Scientist: The target is a GNAT family acetyltransferase from Streptosporangiaceae: MAYIAESSENGPVGYITAAIQNRSADALMHPQRFVYVNHIAVDPRVARMGVDSALVESVRAEALEAGCASLFADVWDFNIEALAFFEGQGFGRVQHRLEQRL

The starting design is an 82-residue minibinder: MLTLKPLSEYTEYIVGTLTAKNKDGKEITLEDIRAKQSKKGHILIHGGIGGNPNVVVTLKNQKEKDSVEKAKKLIKENKDLP

Predicted structure:
Amino acid sequence: MAYIAESSENGPVGYITAAIQNRSADALMHPQRFVYVNHIAVDPRVARMGVDSALVESVRAEALEAGCASLFADVWDFNIEALAFFEGQGFGRVQHRLEQRL
Amino acid sequence: MLTLKPLSEYTEYIVGTLTAKNKDGKEITLEDIRAKQSKKGHILIHGGIGGNPNVVVTLKNQKEKDSVEKAKKLIKENKDLP
Repeated sequence: MAYIAESSENGPVGYITAAIQNRSADALMHPQRFVYVNHIAVDPRVARMGVDSALVESVRAEALEAGCASLFADVWDFNIEALAFFEGQGFGRVQHRLEQRL
Repeated sequence: MLTLKPLSEYTEYIVGTLTAKNKDGKEITLEDIRAKQSKKGHILIHGGIGGNPNVVVTLKNQKEKDSVEKAKKLIKENKDLP
């Protein structure tokens, strides 16, 4: 699933891409459908107009229609603004990926 | 007013990799830069660190072949890059 937000004044100002995936059955879980948000981006030159919220809502609405159990997003640890945005959208932290550079 | 359009109304092009300076003056590499062009010629160019779309630039009514190069220049001049 993918959406582009168009502003009447500025044209395309943001986009979101997401994929529906099935979680395979395992010892502790039943099969479930969920959505991964791959990319979300908004042109910073547009006034704060809720473009990112509208993009997430479009994915959320389609996920609900498809019977998905949840939405996931992967955010780099340094990206404080994106983390705050997704938390404001009701996302919680569920996993940490740790790296040791050699 | 915002309108949500499906991506199928846009044509995607791969632009590539771009080097720019961030807000601290440090050179960074922006990867997986792509353009999404509407039938009206509006172009959304995006890409970023590790291929994440940290940078987004829009151009209206760009039907000339220079539109991608203009967008690259705007990205390189952006002082808000992380």

All structures and outcomes here are computed predictions, not assay measurements.

What do the binder mutations T3V and V57W do?

Colleague: T3 pairs its backbone with target E6, while V57 only grazes target D43 and R45. The mutant is predicted to bind far more weakly. No reliable pose emerges, so neither mutation can be singled out.

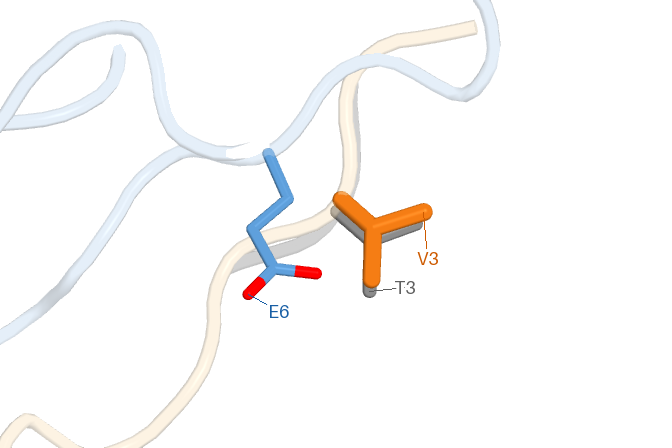
T3V beside target E6, with the old side chain gray, the new one orange and target residues blue. Only one of the repeated predictions is pictured each time, with dashes for its possible hydrogen bonds; the discussion ignores those that don't recur across predictions.

Scientist: What about P53Y with T58Y?

Colleague: P53 rests against target Y15, H39 and A41; T58 touches target P12 and hydrogen-bonds to D43. The pair is predicted to be harmful. Its placement is uncertain, though the tyrosines may be too bulky here.

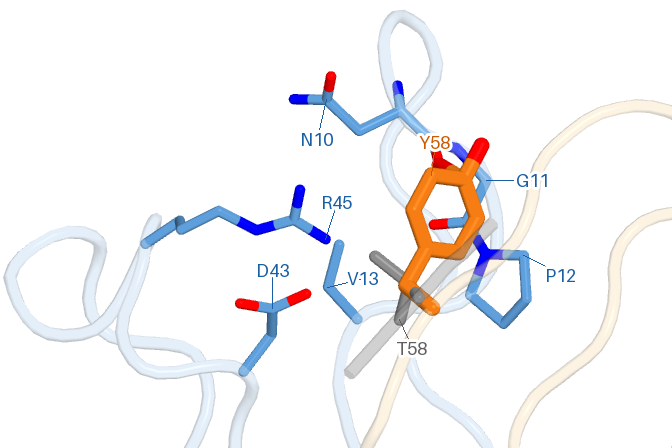
T58Y with target P12, D43 and R45.

Scientist: And N54L with T58A?

Colleague: N54 has no consistent target partner, while T58 meets target P12 and D43. This mutant is inferior by the score and lacks a dependable pose. Losing threonine's hydrogen-bonding hydroxyl may contribute.

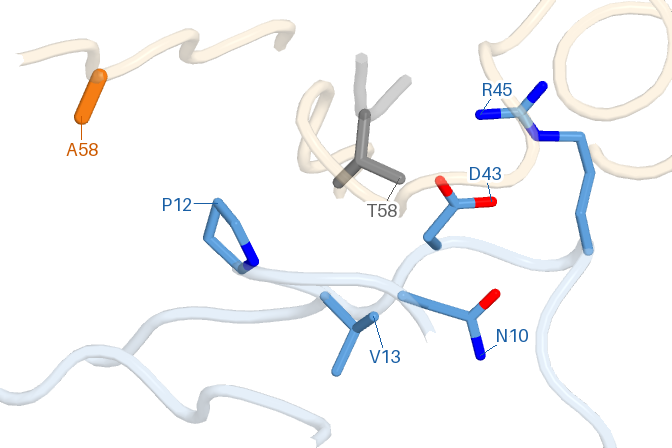
T58A overlaid on the earlier design's pose, near target P12 and D43.

Scientist: How do L7M and K36R fare?

Colleague: L7, in a loop, makes a backbone hydrogen bond with target A2 and touches A2 and I4. Binder K36 also leans on that I4. The mutant is predicted to bind more tightly and becomes the working design. Both positions keep their contacts, and M7 also reaches target Y15, though P53 leaves target A41. Methionine's reach may help, but the mutations come together.

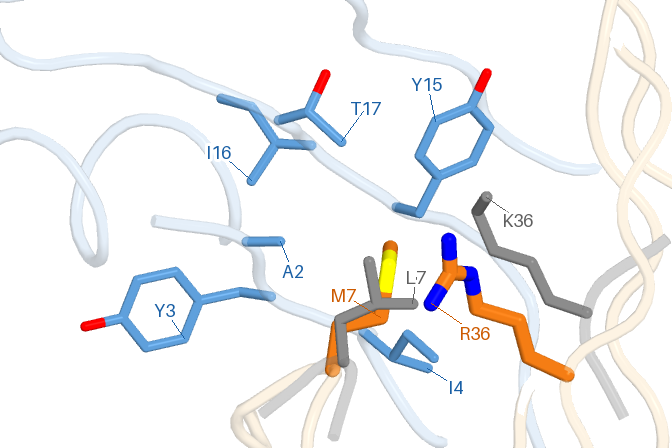
L7M and K36R with target A2, I4 and Y15.

Scientist: What happens with M7I and L44H?

Colleague: M7 covers target A2, I4 and Y15, and L44 sits against target I4, P12 and Y15. The combination is predicted to be strongly deleterious, with no trustworthy pose. A shorter, branched residue and a polar ring may suit this largely nonpolar patch poorly.

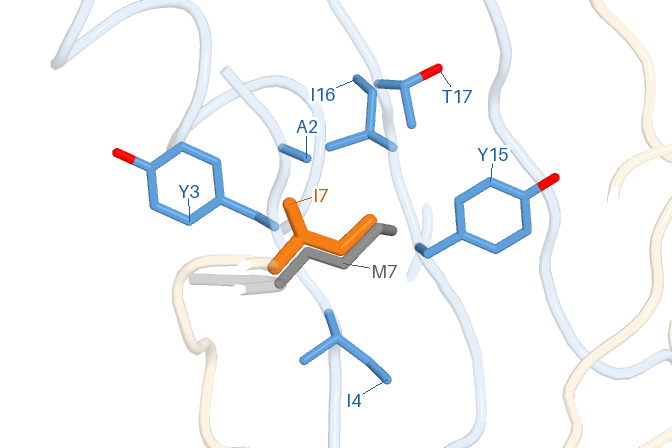
M7I with target A2, I4 and Y15.

Scientist: And I43Y alone?

Colleague: I43, on a strand, only brushes target P12. The mutant is far superior by the score and is carried forward. Tyrosine hardly meets the target either, so its own contacts don't explain this. Elsewhere, binder M7 reaches target T17, N52 hydrogen-bonds to target N79 and V55 meets target Y15, while V56 leaves target A41, V42 and D43.

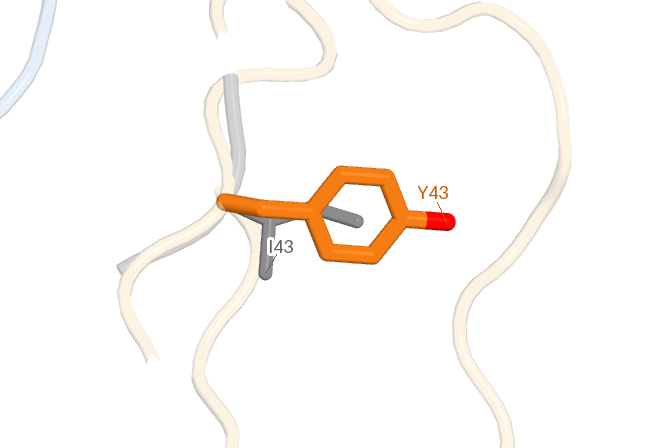
I43Y, with no target residue near enough to draw.

Scientist: What do K5Q and P53K do?

Colleague: K5 pairs its backbone with target I4 and lies against E6; P53 touches target H39. Binding is predicted to be much weaker. Q5 keeps the backbone bond but loses target E6, and K53 finds no stable partner. Either loss could matter.

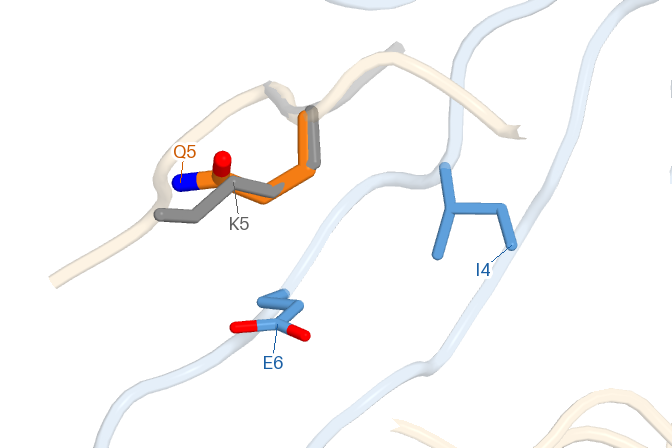
K5Q with target I4 and E6.

Scientist: How about L4I with V55L?

Colleague: L4 nestles against target A5 and the helix residues A54 and L55. V55 meets target Y15, A41, V42 and D43. The pair is predicted to be very harmful. The isoleucine keeps leucine's partners and adds target Y3, but binder L55 loses steady contact, suggesting that leucine is too large for valine's site.

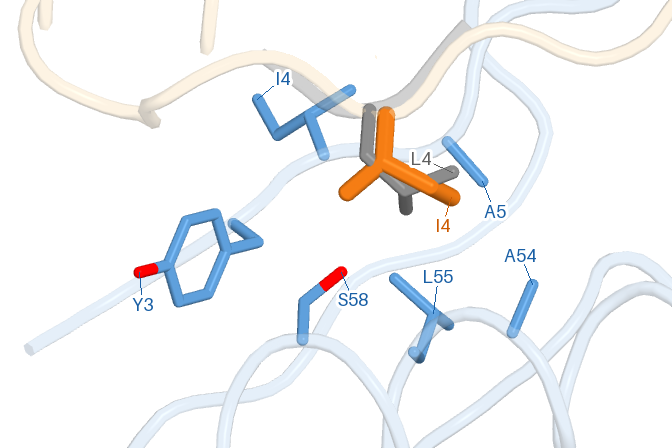
L4I with target Y3, A5, A54 and L55.

Scientist: And K5N with Y43I?

Colleague: K5 engages target I4 and E6, while Y43 skims target P12. The mutant is far inferior by the score. N5 keeps only the backbone bond, I43 remains peripheral, and the contacts that arrived with Y43 disappear. Either mutation could be responsible.

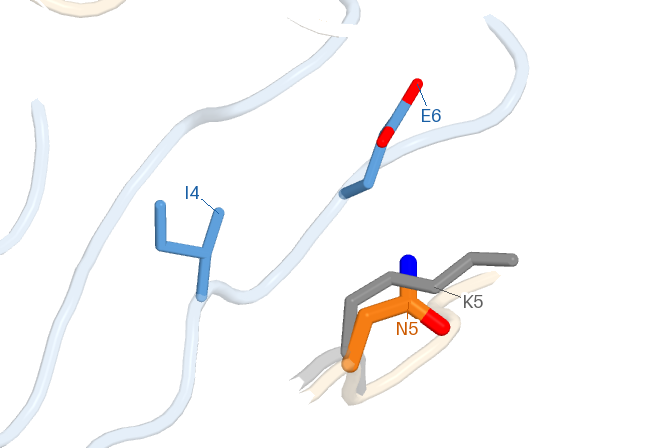
K5N with target I4 and E6.

Scientist: What does H42F do?

Colleague: H42 lies against target P12. The mutation is predicted to be strongly deleterious, and the binder cannot be placed reliably. Since phenylalanine also offers a ring, histidine's smaller size or polar nitrogens probably matter.

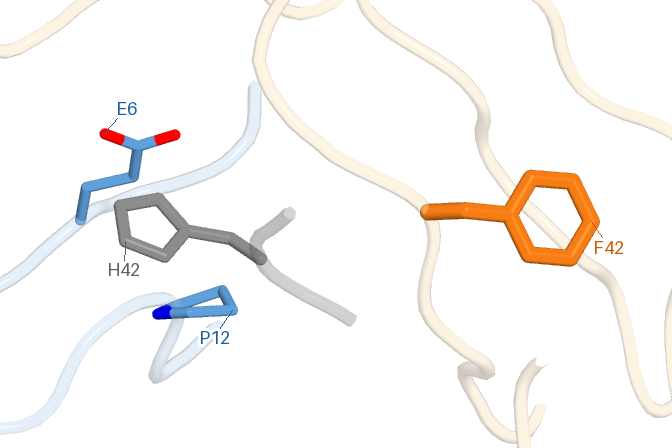
H42F overlaid on the earlier design's pose, beside target E6 and P12.

Scientist: What about M7L by itself?

Colleague: M7 spans target A2, I4, Y15 and T17. This mutant is predicted to bind far more weakly. Leucine holds target A2 and I4 but misses Y15 and T17, suggesting that methionine's long, flexible chain is what bridges the patch.

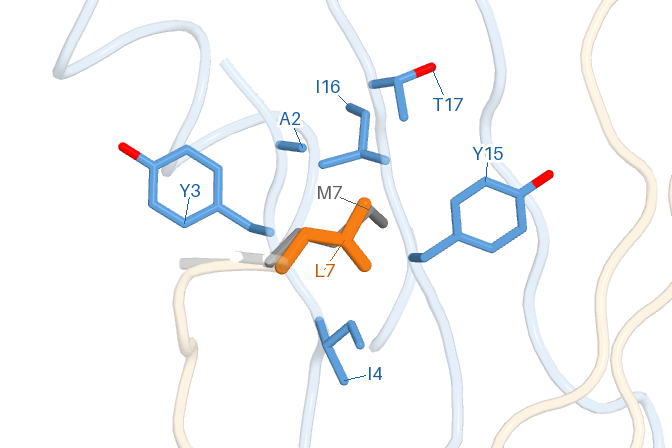
M7L with target A2, I4, Y15 and T17.

Scientist: And M7V?

Colleague: It replaces the same methionine, stretching from target A2 to T17, and is predicted to be very harmful. Valine keeps the backbone bond but also falls short of target Y15 and T17, consistent with a need for length.

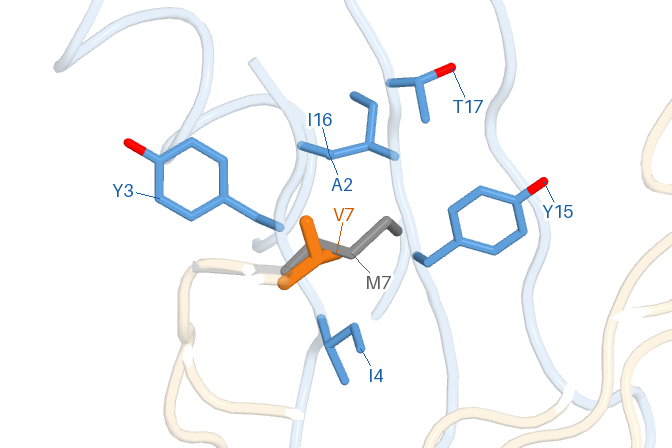
M7V with target A2, I4, Y15 and T17.

Scientist: How does H42F fare alongside P53I?

Colleague: H42 contacts target P12, and P53 contacts target H39. The mutant is far inferior by the score, without a credible pose. H42F alone has a similar outcome, so this says little about P53I.

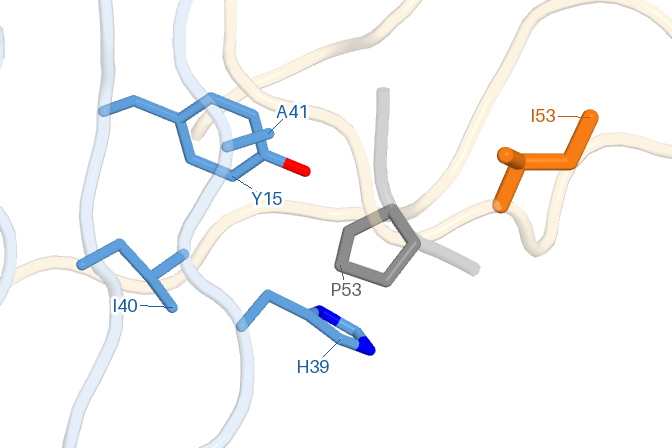
P53I overlaid on the earlier design's pose, near target Y15, H39 and A41.

Scientist: What about G48M and N52M?

Colleague: G48 has no lasting target contact, and N52 hydrogen-bonds to target N79. The pair is predicted to be beneficial and joins the working design. M48 settles against target H39, while M52 gives up the hydrogen bond and only grazes target W76, F78 and N79. Binder T58 also gains packing against target D43. The added surface at position 48 may help, though no mutant isolates it.

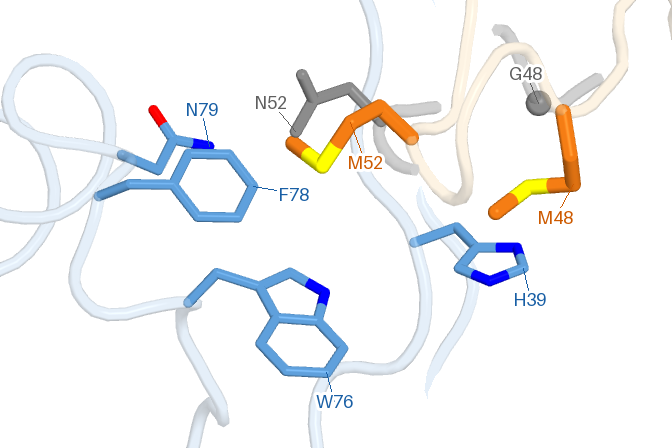
N52M and G48M with target H39, W76, F78 and N79.

Scientist: And M1L?

Colleague: M1 hydrogen-bonds through its backbone to target S8. The mutation is predicted to be neutral, so the working design keeps methionine. L1 retains the backbone-to-backbone bond, which presumably depends little on the side chain.

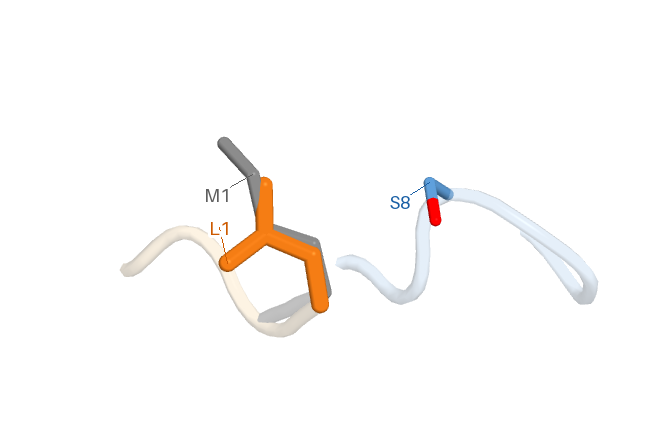
M1L beside target S8.

Scientist: What do H42R and V55A do?

Colleague: H42 now touches target E6 and P12, and V55 lies against target Y15, A41, V42 and D43. The mutant is predicted to bind much more weakly. R42 shifts to target N10 and the backbone of E9, while A55 keeps only target A41 and V42. Binder H46 also loses its hydrogen bond to target Y15. Both mutations may loosen the packing.

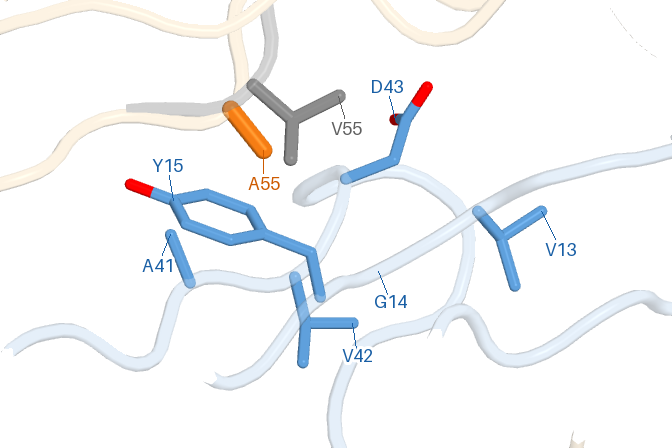
V55A with target Y15, A41, V42 and D43.

Scientist: And Y43I alone?

Colleague: Y43 still just brushes target P12. The reversal is predicted to be harmless but no improvement, so tyrosine stays. I43 is equally peripheral, while binder L44 gains target Y15 and M52 gains target F78. Tyrosine's earlier advantage seems to depend on context, and binder M48 and M52 may now compensate for its removal.

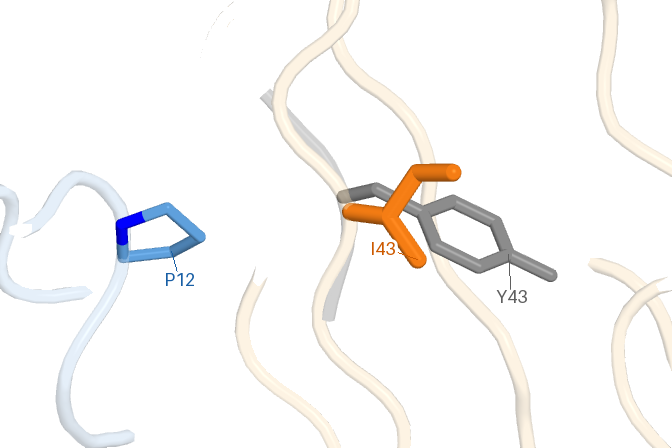
Y43I beside target P12.

Scientist: Which design comes out best overall?

Colleague: The one carrying L7M, K36R, I43Y, G48M and N52M. It is far superior to the start by the score, with a confidently predicted interface: MLTLKPMSEYTEYIVGTLTAKNKDGKEITLEDIRARQSKKGHYLIHGMIGGMPNVVVTLKNQKEKDSVEKAKKLIKENKDLP

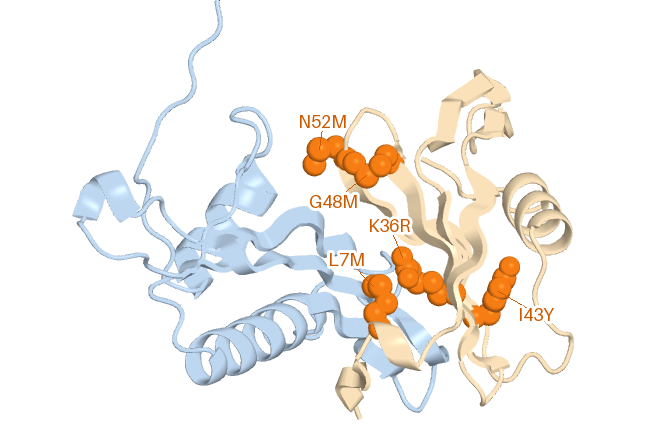
The final complex, with the target pale blue, the binder pale orange and side chains that differ from the start as orange spheres.

Scientist: So what does this target want from a binder?

Colleague: The predictions favor an extended segment in which binder positions 1, 3, 5 and 7 pair their backbones with target S8, E6, I4 and A2. Position 1 accepts methionine or leucine. Position 7 favors a long, flexible, nonpolar chain reaching target Y15 and T17, and position 42 favors histidine over phenylalanine against target E6 and P12.

Around these, the modelled interface uses binder L4 against the target helix, L44 over target I4 and P12, M48 and P53 on target H39, and a compact V55 beside target Y15 and A41. Binder K5 lies along the acidic target E6, while binder Y10, H46 and T58 hydrogen-bond to target E6, Y15 and D43, respectively. These preferences are less certain, resting on paired mutations or contacts alone, and tyrosine at binder position 43 helps in only one of the settings compared.

The predictions argue most clearly against shorter, branched residues at binder position 7 and phenylalanine at 42. More tentatively, they discourage resizing V55, making L44 polar, or replacing K5, P53 or T58.